Designing a nanobody against a DUF4312 family protein

A site built from both helix and strand poses a mixed chemical problem. On this DUF4312 family protein from Bacillaceae, greasy side chains lie among charged and polar ones, so a binder has to cover hydrophobic surface without stripping water from polar groups that find no new partner. All structures and binding outcomes described here are computed predictions, and none comes from an experiment.

Target sequence: MNKKITDYIYVHGKGSSKKKAVSQALAKIQSEVMRKYHDHMIIRVEPLDVEISNSEEEKYIEKFLFFFFKREKINVSVELKITVSLFLLELCRENRGGWNV

Starting nanobody: QVQLQESGGGLVQPGGSLRLSCAASGLFAAAYLMGWFRQAPGKEREFVAMIPPSGGGTDYADSVKGRFTISRDNGKNTVYLQMDSLKPEDTAVYYCAAASFFLRPLREPSDYDSWGQGTQVTVSS

Structure prediction before any mutation:
């Protein structure tokens, strides 16, 4: 039986900028949906909306040539809350007990 | 929704190389599966290559395996097609395409939701 549902998934990303961290996180939408809905056949995944639910920056100093040169680097980590519309087919429903389900 | 713009086409001699680029725009561009198709004059649009959002699990048409390489840079929302050892039969308009993920092979044009305008590749002596 085909279902259309709306759900929220969370994906994480890291990068040298917020844009890169967000892009890396967005690339994980399909794999996260597949993980969460492993007992379904996923017909279609449609991302509808995104919110940054957490964002962290860490600045650090990169040194080379025995401390002769320094430069500042940034690590950005983000968590995104993705609103998705899913078109699913349930694969299996066994041993659900007696008739009164 | 994603919008696609190809570039990098041109004239090249047999045995030469070209690198096509496909710039993707839109909020969820990094979430889409991307593919390359080509259409020679008088022929139907045919599958060339595809790459999932993760960058792994690529697929190629038999006619281009070992010569073409698809890759993506999700930081730039760009997909590339490196074309090496080009032959006259590679002459075509090359199209970039994007799809939501499906649990089936994505080798047919009807599997893709969005298309670019195409870039001409000509291989002639």
């Amino acid at each position: 039986m085909n279902k259309k549902i709306t759900d929220y998934i969370y994906v994480h990303g890291k990068g040298s900028s917020k844009k890169k961290a967000v892009s890396q996180a967005l690339a994980k939408i399909q794999s996260e949906v597949m993980r969460k809905y492993h007992d379904h056949m996923i017909i279609r995944v449609e991302p509808l909306d995104v919110e940054i639910s957490n964002s962290e920056e860490e600045k650090y100093i990169e040194k080379f040539l025995f401390f002769f040169f320094k430069r500042e680097k940034i690590n950005v980590s983000v968590e995104l809350k993705i609103t998705v519309s899913l078109f699913l087919l349930e694969l299996c429903r066994e041993n659900r007990g007696g008739w009164n389900v | 929704q994603v919008q696609l713009q190809e570039s990098g086409g041109g004239l090249v001699q047999p045995g030469g190389s070209l690198r096509l680029s496909c710039a993707a725009s839109g909020l969820f561009a990094a979430a889409y599966l991307m593919g390359w198709f080509r259409q020679a004059p008088g022929k139907e649009r045919e599958f060339v290559a595809m790459i999932p959002p993760s960058g792994g699990g690529t697929d190629y048409a038999d006619s281009v395996k070992g010569r073409f390489t698809i890759s993506r840079d999700n930081g730039k929302n760009t997909v590339y097609l490196q074309m090496d050892s080009l032959k006259p039969e590679d002459t075509a308009v090359y199209y970039c395409a994007a799809a939501s993920f499906f649990l089936r092979p994505l080798r047919e044009p009807s599997d893709y939701d969005s298309w670019g305008q195409g870039t001409q590749v000509t291989v002639s002596s």

Residues are numbered sequentially along each chain, not by an antibody scheme. Each design is made from the current lead, the best design so far, and compared with it. The first lead is the starting nanobody, which cannot be placed reliably on the target.

Design 1. Phe28→Trp, in the binder's CDR1 loop, is predicted to be harmful. Tryptophan offers a larger aromatic surface, but neither version has a dependable binding geometry, so contacts cannot explain the loss. Phe28 stays.

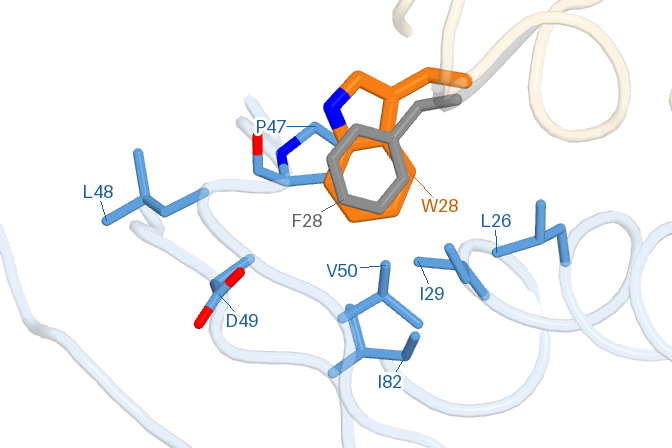
Phe28→Trp is shown with the old side chain in gray, the new one in orange, and target residues including Leu26, Pro47 and Val50 in blue. Throughout, dashed lines are the polar contacts of just the one model drawn; the description keeps to bonds found in a majority of the models.

Design 2. Ala30→Leu, also in CDR1, brings a predicted loss and is dropped. The added hydrophobic bulk leaves the nanobody's placement uncertain, and the cause of the loss is unclear.

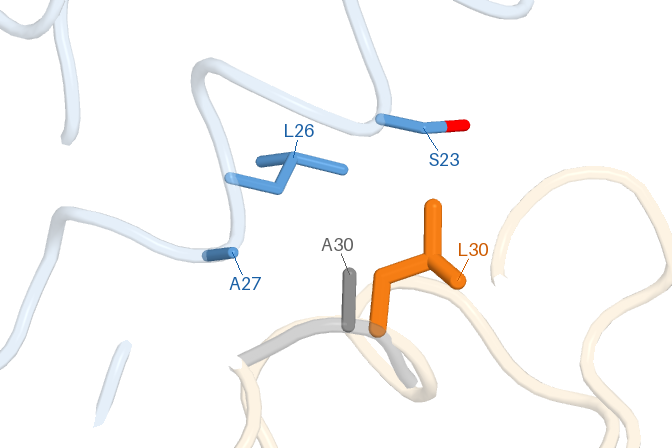
Ala30→Leu is shown with target Ser23, Leu26 and Ala27.

Design 3. Phe101→Asn, in CDR3, is predicted to be harmless but no improvement. Trading an aromatic ring for a small amide still yields no trustworthy interface, and the current lead is unchanged.

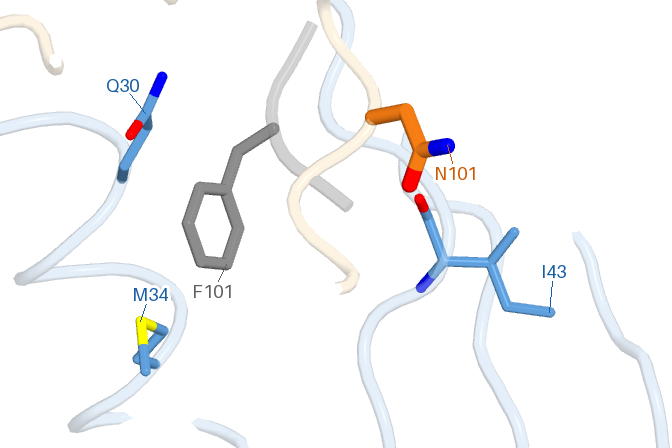
Phe101→Asn is shown with target Gln30, Met34 and Ile43.

Design 4. Leu103→Trp, further along CDR3, leaves predicted binding about the same. The large indole ring does not settle the binder on the target, and the edit is not kept.

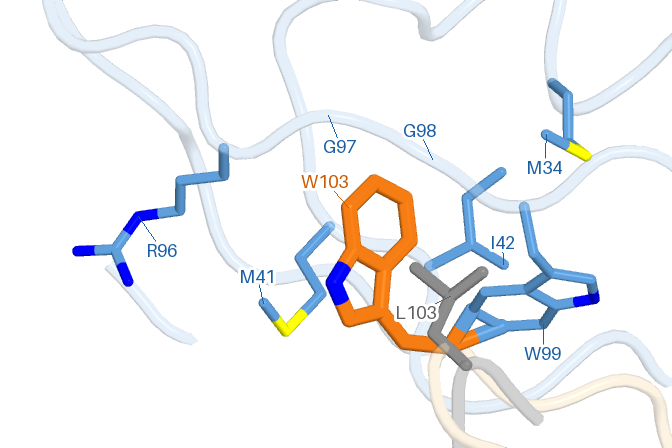
Leu103→Trp is shown with target residues including Met34, Met41, Ile42 and Trp99.

Design 5. Phe28→Ile and Ala30→Arg together give a predicted loss. CDR1 acquires a branched side chain and a positive charge, but there are no reliable contacts by which to judge either. Both are discarded.

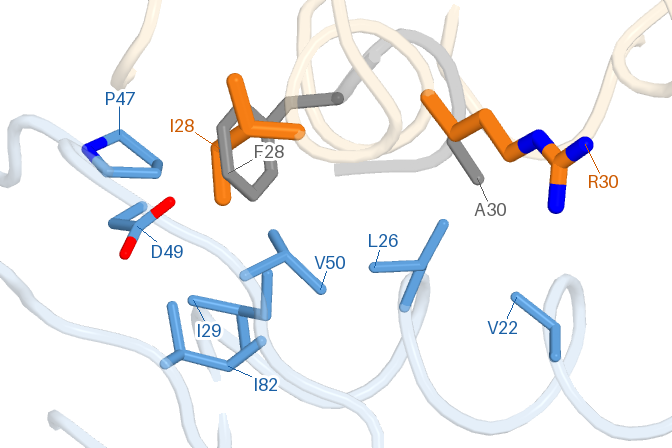
Phe28→Ile and Ala30→Arg are shown with target residues including Val22, Leu26, Pro47 and Asp49.

Design 6. Phe101→Leu with Phe102→Val, both in CDR3, is predicted to be helpful, and a well-defined complex now emerges. Binder Leu101 rests against target Ile43 and Arg44. Binder Val102 nestles among target Gln30, Met34, Ile42, Ile43 and Val45, and its backbone hydrogen-bonds to that of Ile43.

Valine favors an extended backbone, and smaller side chains may let the loop come close enough to pair with the target strand. Neither edit is tested alone, so the credit belongs to the pair. This design becomes the current lead.

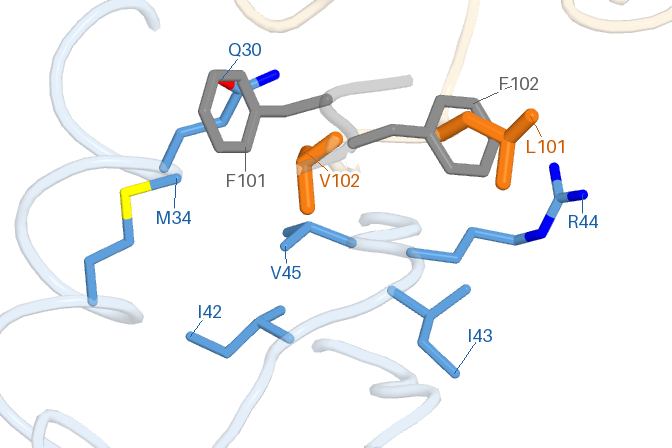
Phe101→Leu and Phe102→Val are shown with target Gln30, Met34, Ile42, Ile43, Arg44 and Val45.

Design 7. Ala31→Leu, in CDR1, causes a large predicted loss. The alanine only grazes target Leu26, Ile29, Gln30 and Pro47, which might suggest a cavity to fill. With leucine, however, the binder loses its defined placement, so the space is probably too tight for that much bulk. Ala31 stays.

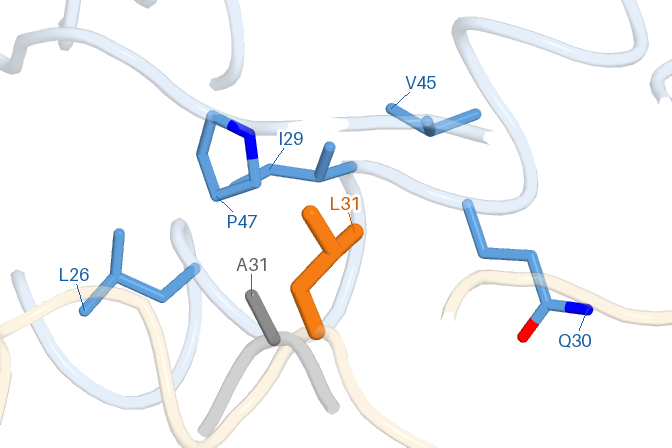
Ala31→Leu is shown with target Leu26, Ile29, Gln30, Val45 and Pro47.

Design 8. Ser100→Asp and Leu103→Phe, in CDR3, are together predicted to be very harmful. In the current lead, Ser100 hydrogen-bonds to target Arg44 and pairs with the backbone of Val45. Binder Leu103 lies against target Met41 and Ile43 and pairs with the latter's backbone.

After the edits, no reliable complex remains. Aspartate near an arginine looks attractive, but target Glu46 could repel it, and a rigid phenyl ring could disturb the strand pairing. Either edit may be responsible, and neither is kept.

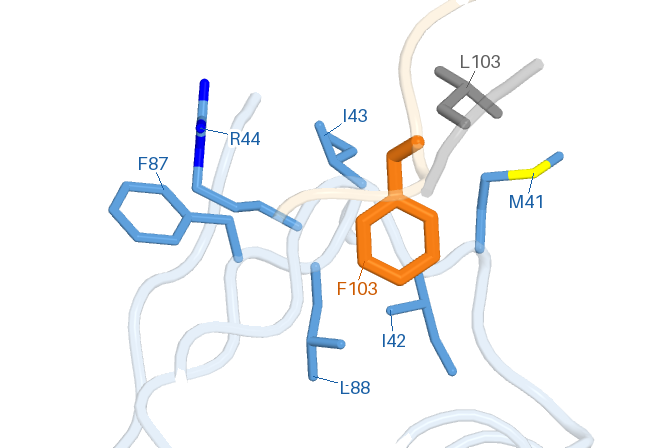
Leu103→Phe is laid onto the earlier design's pose, with target residues including Met41, Ile42, Ile43 and Arg44.

Design 9. Phe28→Leu in CDR1 and Ser100→Ala in CDR3 produce a predicted gain. Binder Leu28 keeps the ring's contacts with target Pro47, Leu48, Asp49 and Val50 but no longer reaches Leu26. Binder Ala100 gives up the hydrogen bond to target Arg44, fitting against Arg44 and Glu46 while preserving the backbone bond to Val45.

Elsewhere, binder Ala30 now meets target Leu26, and binder Ala31 and Tyr32 close onto target Pro47. Binder Leu101, Val102 and Leu103 lose packing against target Arg44, Met34 and Ile43, respectively. The smaller side chains may together let CDR1 seat more closely, at some cost to CDR3. Both edits are carried forward.

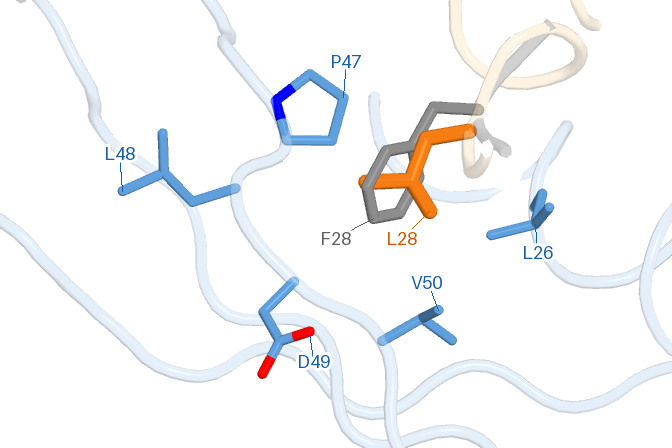
Phe28→Leu is shown with target Leu26, Pro47, Leu48, Asp49 and Val50.

Design 10. Leu28→Phe with Ala30→Met, both in CDR1, gives a large predicted loss. The phenylalanine adds contacts with target Leu26, Ile29 and Ile82, and framework Asn74 of the binder reaches target Ala27. Yet the methionine merely brushes target Ser23, Leu26 and Ala27, whereas alanine sits snugly against the first two.

Binder Ala31 also leaves target Pro47, binder Ala100 leaves target Glu46, and binder Leu103 loses its backbone bond to target Ile43. Extra bulk in CDR1 plausibly shifts the whole binder, so local contacts come at a distant price. The current lead stands.

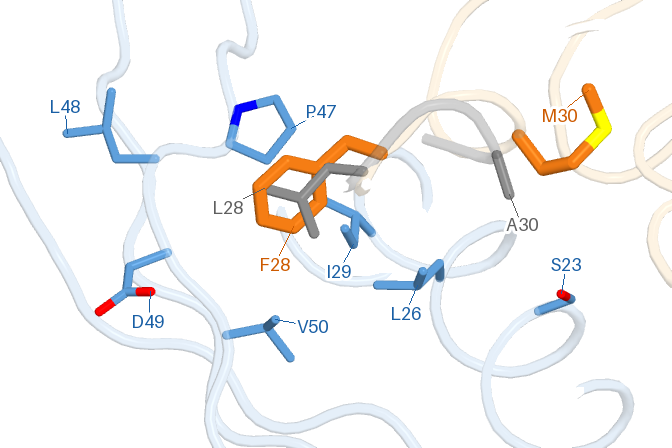
Leu28→Phe and Ala30→Met are shown with target residues including Ser23, Leu26, Ile29 and Pro47.

Design 11. Leu28→Phe and Leu33→Val, in CDR1, are predicted to be harmful as a pair. Valine, like leucine, only skims target Gln30. The ring adds contacts with target Leu26 and Ile82, and binder Tyr32 gains a hydrogen bond to target Glu46. However, binder Ala30 and Ala31 lose their hold on target Leu26 and Pro47, respectively. The ring may prop its small neighbors away from the surface, though its effect is not isolated. Both edits are dropped.

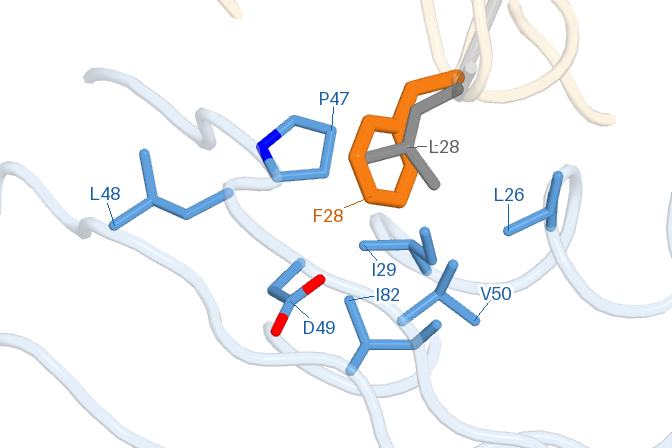
Leu28→Phe is shown with target residues including Leu26, Pro47, Val50 and Ile82.

Design 12. Leu28→Phe combined with Tyr32→Thr leads to a large predicted loss. Both original CDR1 residues lean on target Pro47, and without them the binding geometry becomes uncertain. Threonine probably cannot replace a flat ring against proline, although the phenylalanine may share the blame. Leu28 and Tyr32 remain.

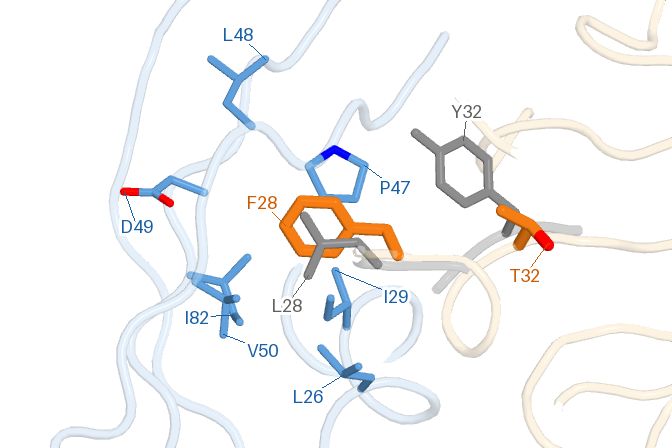
Leu28→Phe and Tyr32→Thr are shown with target residues including Leu26, Pro47, Leu48 and Val50.

Design 13. Leu33→Thr, in CDR1, is predicted to be helpful. Leucine makes only glancing contact with target Gln30, whereas threonine hydrogen-bonds to it. The similarly shaped valine of design 11 makes no such bond, which suggests that a hydroxyl is what suits the glutamine. Thr33 joins the current lead.

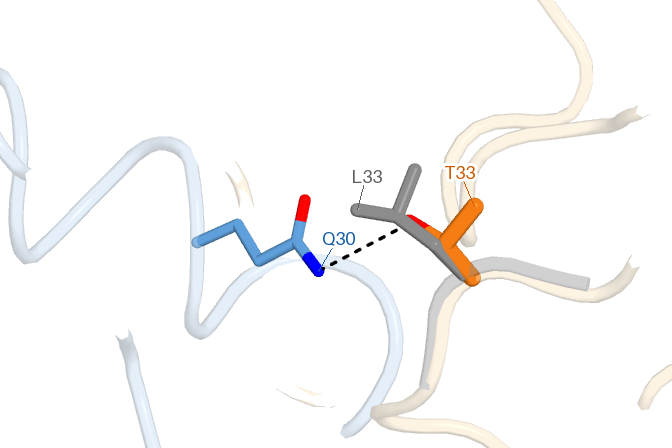
Leu33→Thr is shown with target Gln30.

Design 14. Leu27→Arg in CDR1 and Gly57→Ser in CDR2 yield a predicted gain. In place of leucine's hydrophobic contact with target Val50, arginine forms a salt bridge with target Asp49 and a hydrogen bond to the Val50 backbone. Binder Leu28 also firms up its contact with Asp49. Position 57 has no consistent target contact before or after, so arginine is the likelier contributor, but the edits are not tested separately. Both are kept.

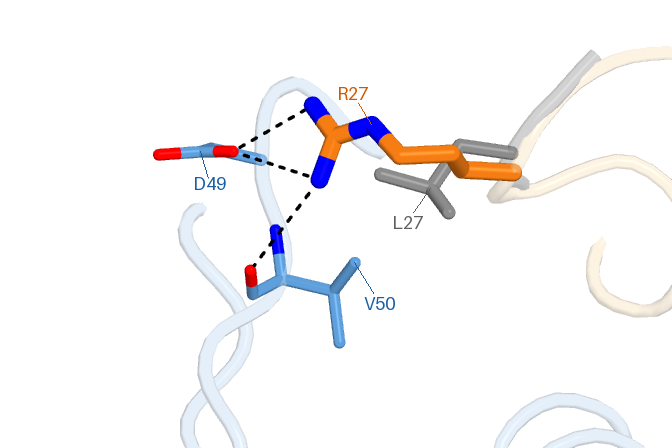
Leu27→Arg is shown with target Asp49 and Val50.

Design 15. Arg27→Asn and Ala31→Ser, in CDR1, are predicted to be strongly harmful together. The short, neutral asparagine loses the bonds to target Asp49 and Val50 and hardly reaches Leu26. The serine trades alanine's contact with target Pro47 for one with Ile29, plus a backbone hydrogen bond to Gln30.

Binder Leu28 also slips from target Asp49, and binder Tyr32 and Ala100 lose their respective hydrogen bond and packing with target Glu46. The new contacts apparently cannot repay these losses, and neither edit is retained.

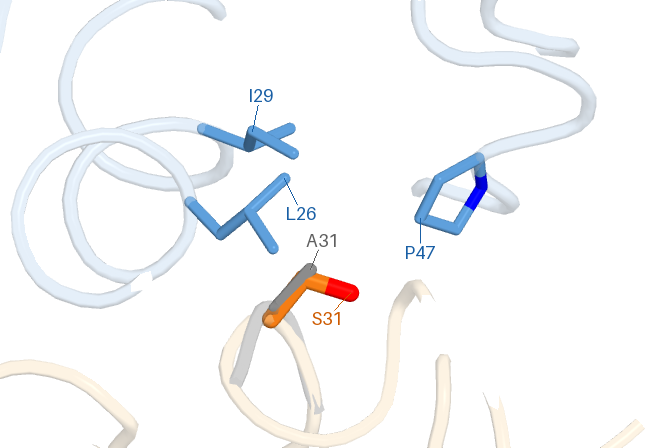
Ala31→Ser is shown with target Leu26, Ile29 and Pro47.

Design 16. Tyr32→Ile, in CDR1, brings a large predicted loss. Tyrosine covers target Pro47 and hydrogen-bonds to Glu46, while the isoleucine variant cannot be placed with confidence. This single edit agrees with design 12 and suggests that a branched side chain cannot stand in for the ring and its far-reaching hydroxyl. Tyr32 stays.

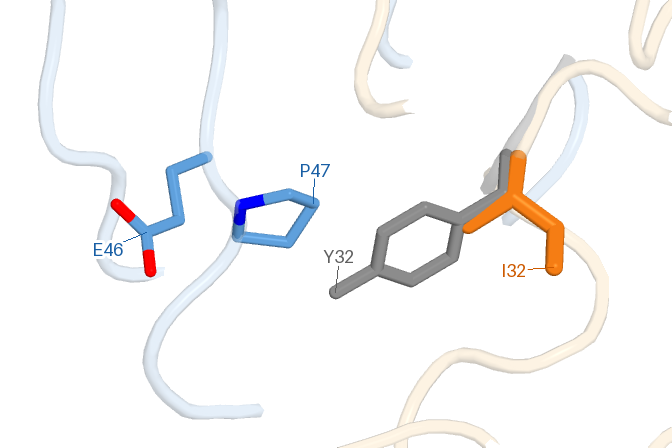
Tyr32→Ile is shown with target Glu46 and Pro47.

The best design overall is design 14, which has a confidently modelled interface and is predicted to bind far better than the start. It carries Leu27→Arg, Phe28→Leu, Leu33→Thr, Gly57→Ser, Ser100→Ala, Phe101→Leu and Phe102→Val.

Final nanobody: QVQLQESGGGLVQPGGSLRLSCAASGRLAAAYTMGWFRQAPGKEREFVAMIPPSGGSTDYADSVKGRFTISRDNGKNTVYLQMDSLKPEDTAVYYCAAAALVLRPLREPSDYDSWGQGTQVTVSS

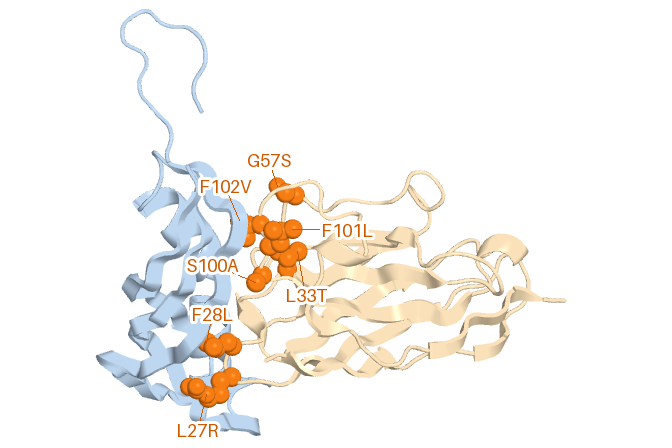
The whole final complex is shown with the target in pale blue, the binder in pale orange, and side chains that differ from the start as orange spheres.

The predictions favor a CDR3 that pairs its backbone with the target strand at Ile43 and Val45. Small to medium aliphatic side chains suit this stretch, as in binder Ala100, Leu101, Val102 and Leu103. Binder Asp113 adds a salt bridge to target Arg44, though it lies near the like charge of Glu46. Like binder Pro53 and Asn74, which meet the helix, it is untested.

In CDR1, the predictions favor a long cationic residue at 27 for target Asp49, leucine at 28 along the strand, and alanines at 30 and 31 against target Leu26 and Pro47. They also favor tyrosine at 32 for target Glu46 and Pro47, and a small hydroxyl-bearing residue at 33 for target Gln30.

They argue most directly against adding bulk at 31 or replacing Tyr32. On the evidence of paired edits, they also disfavor phenylalanine at 28 or across 101 to 103, a large residue at 30, aspartate at 100, and asparagine at 27 with serine at 31. At this site, close fit and well-matched polar partners are expected to do more for binding than extra hydrophobic bulk.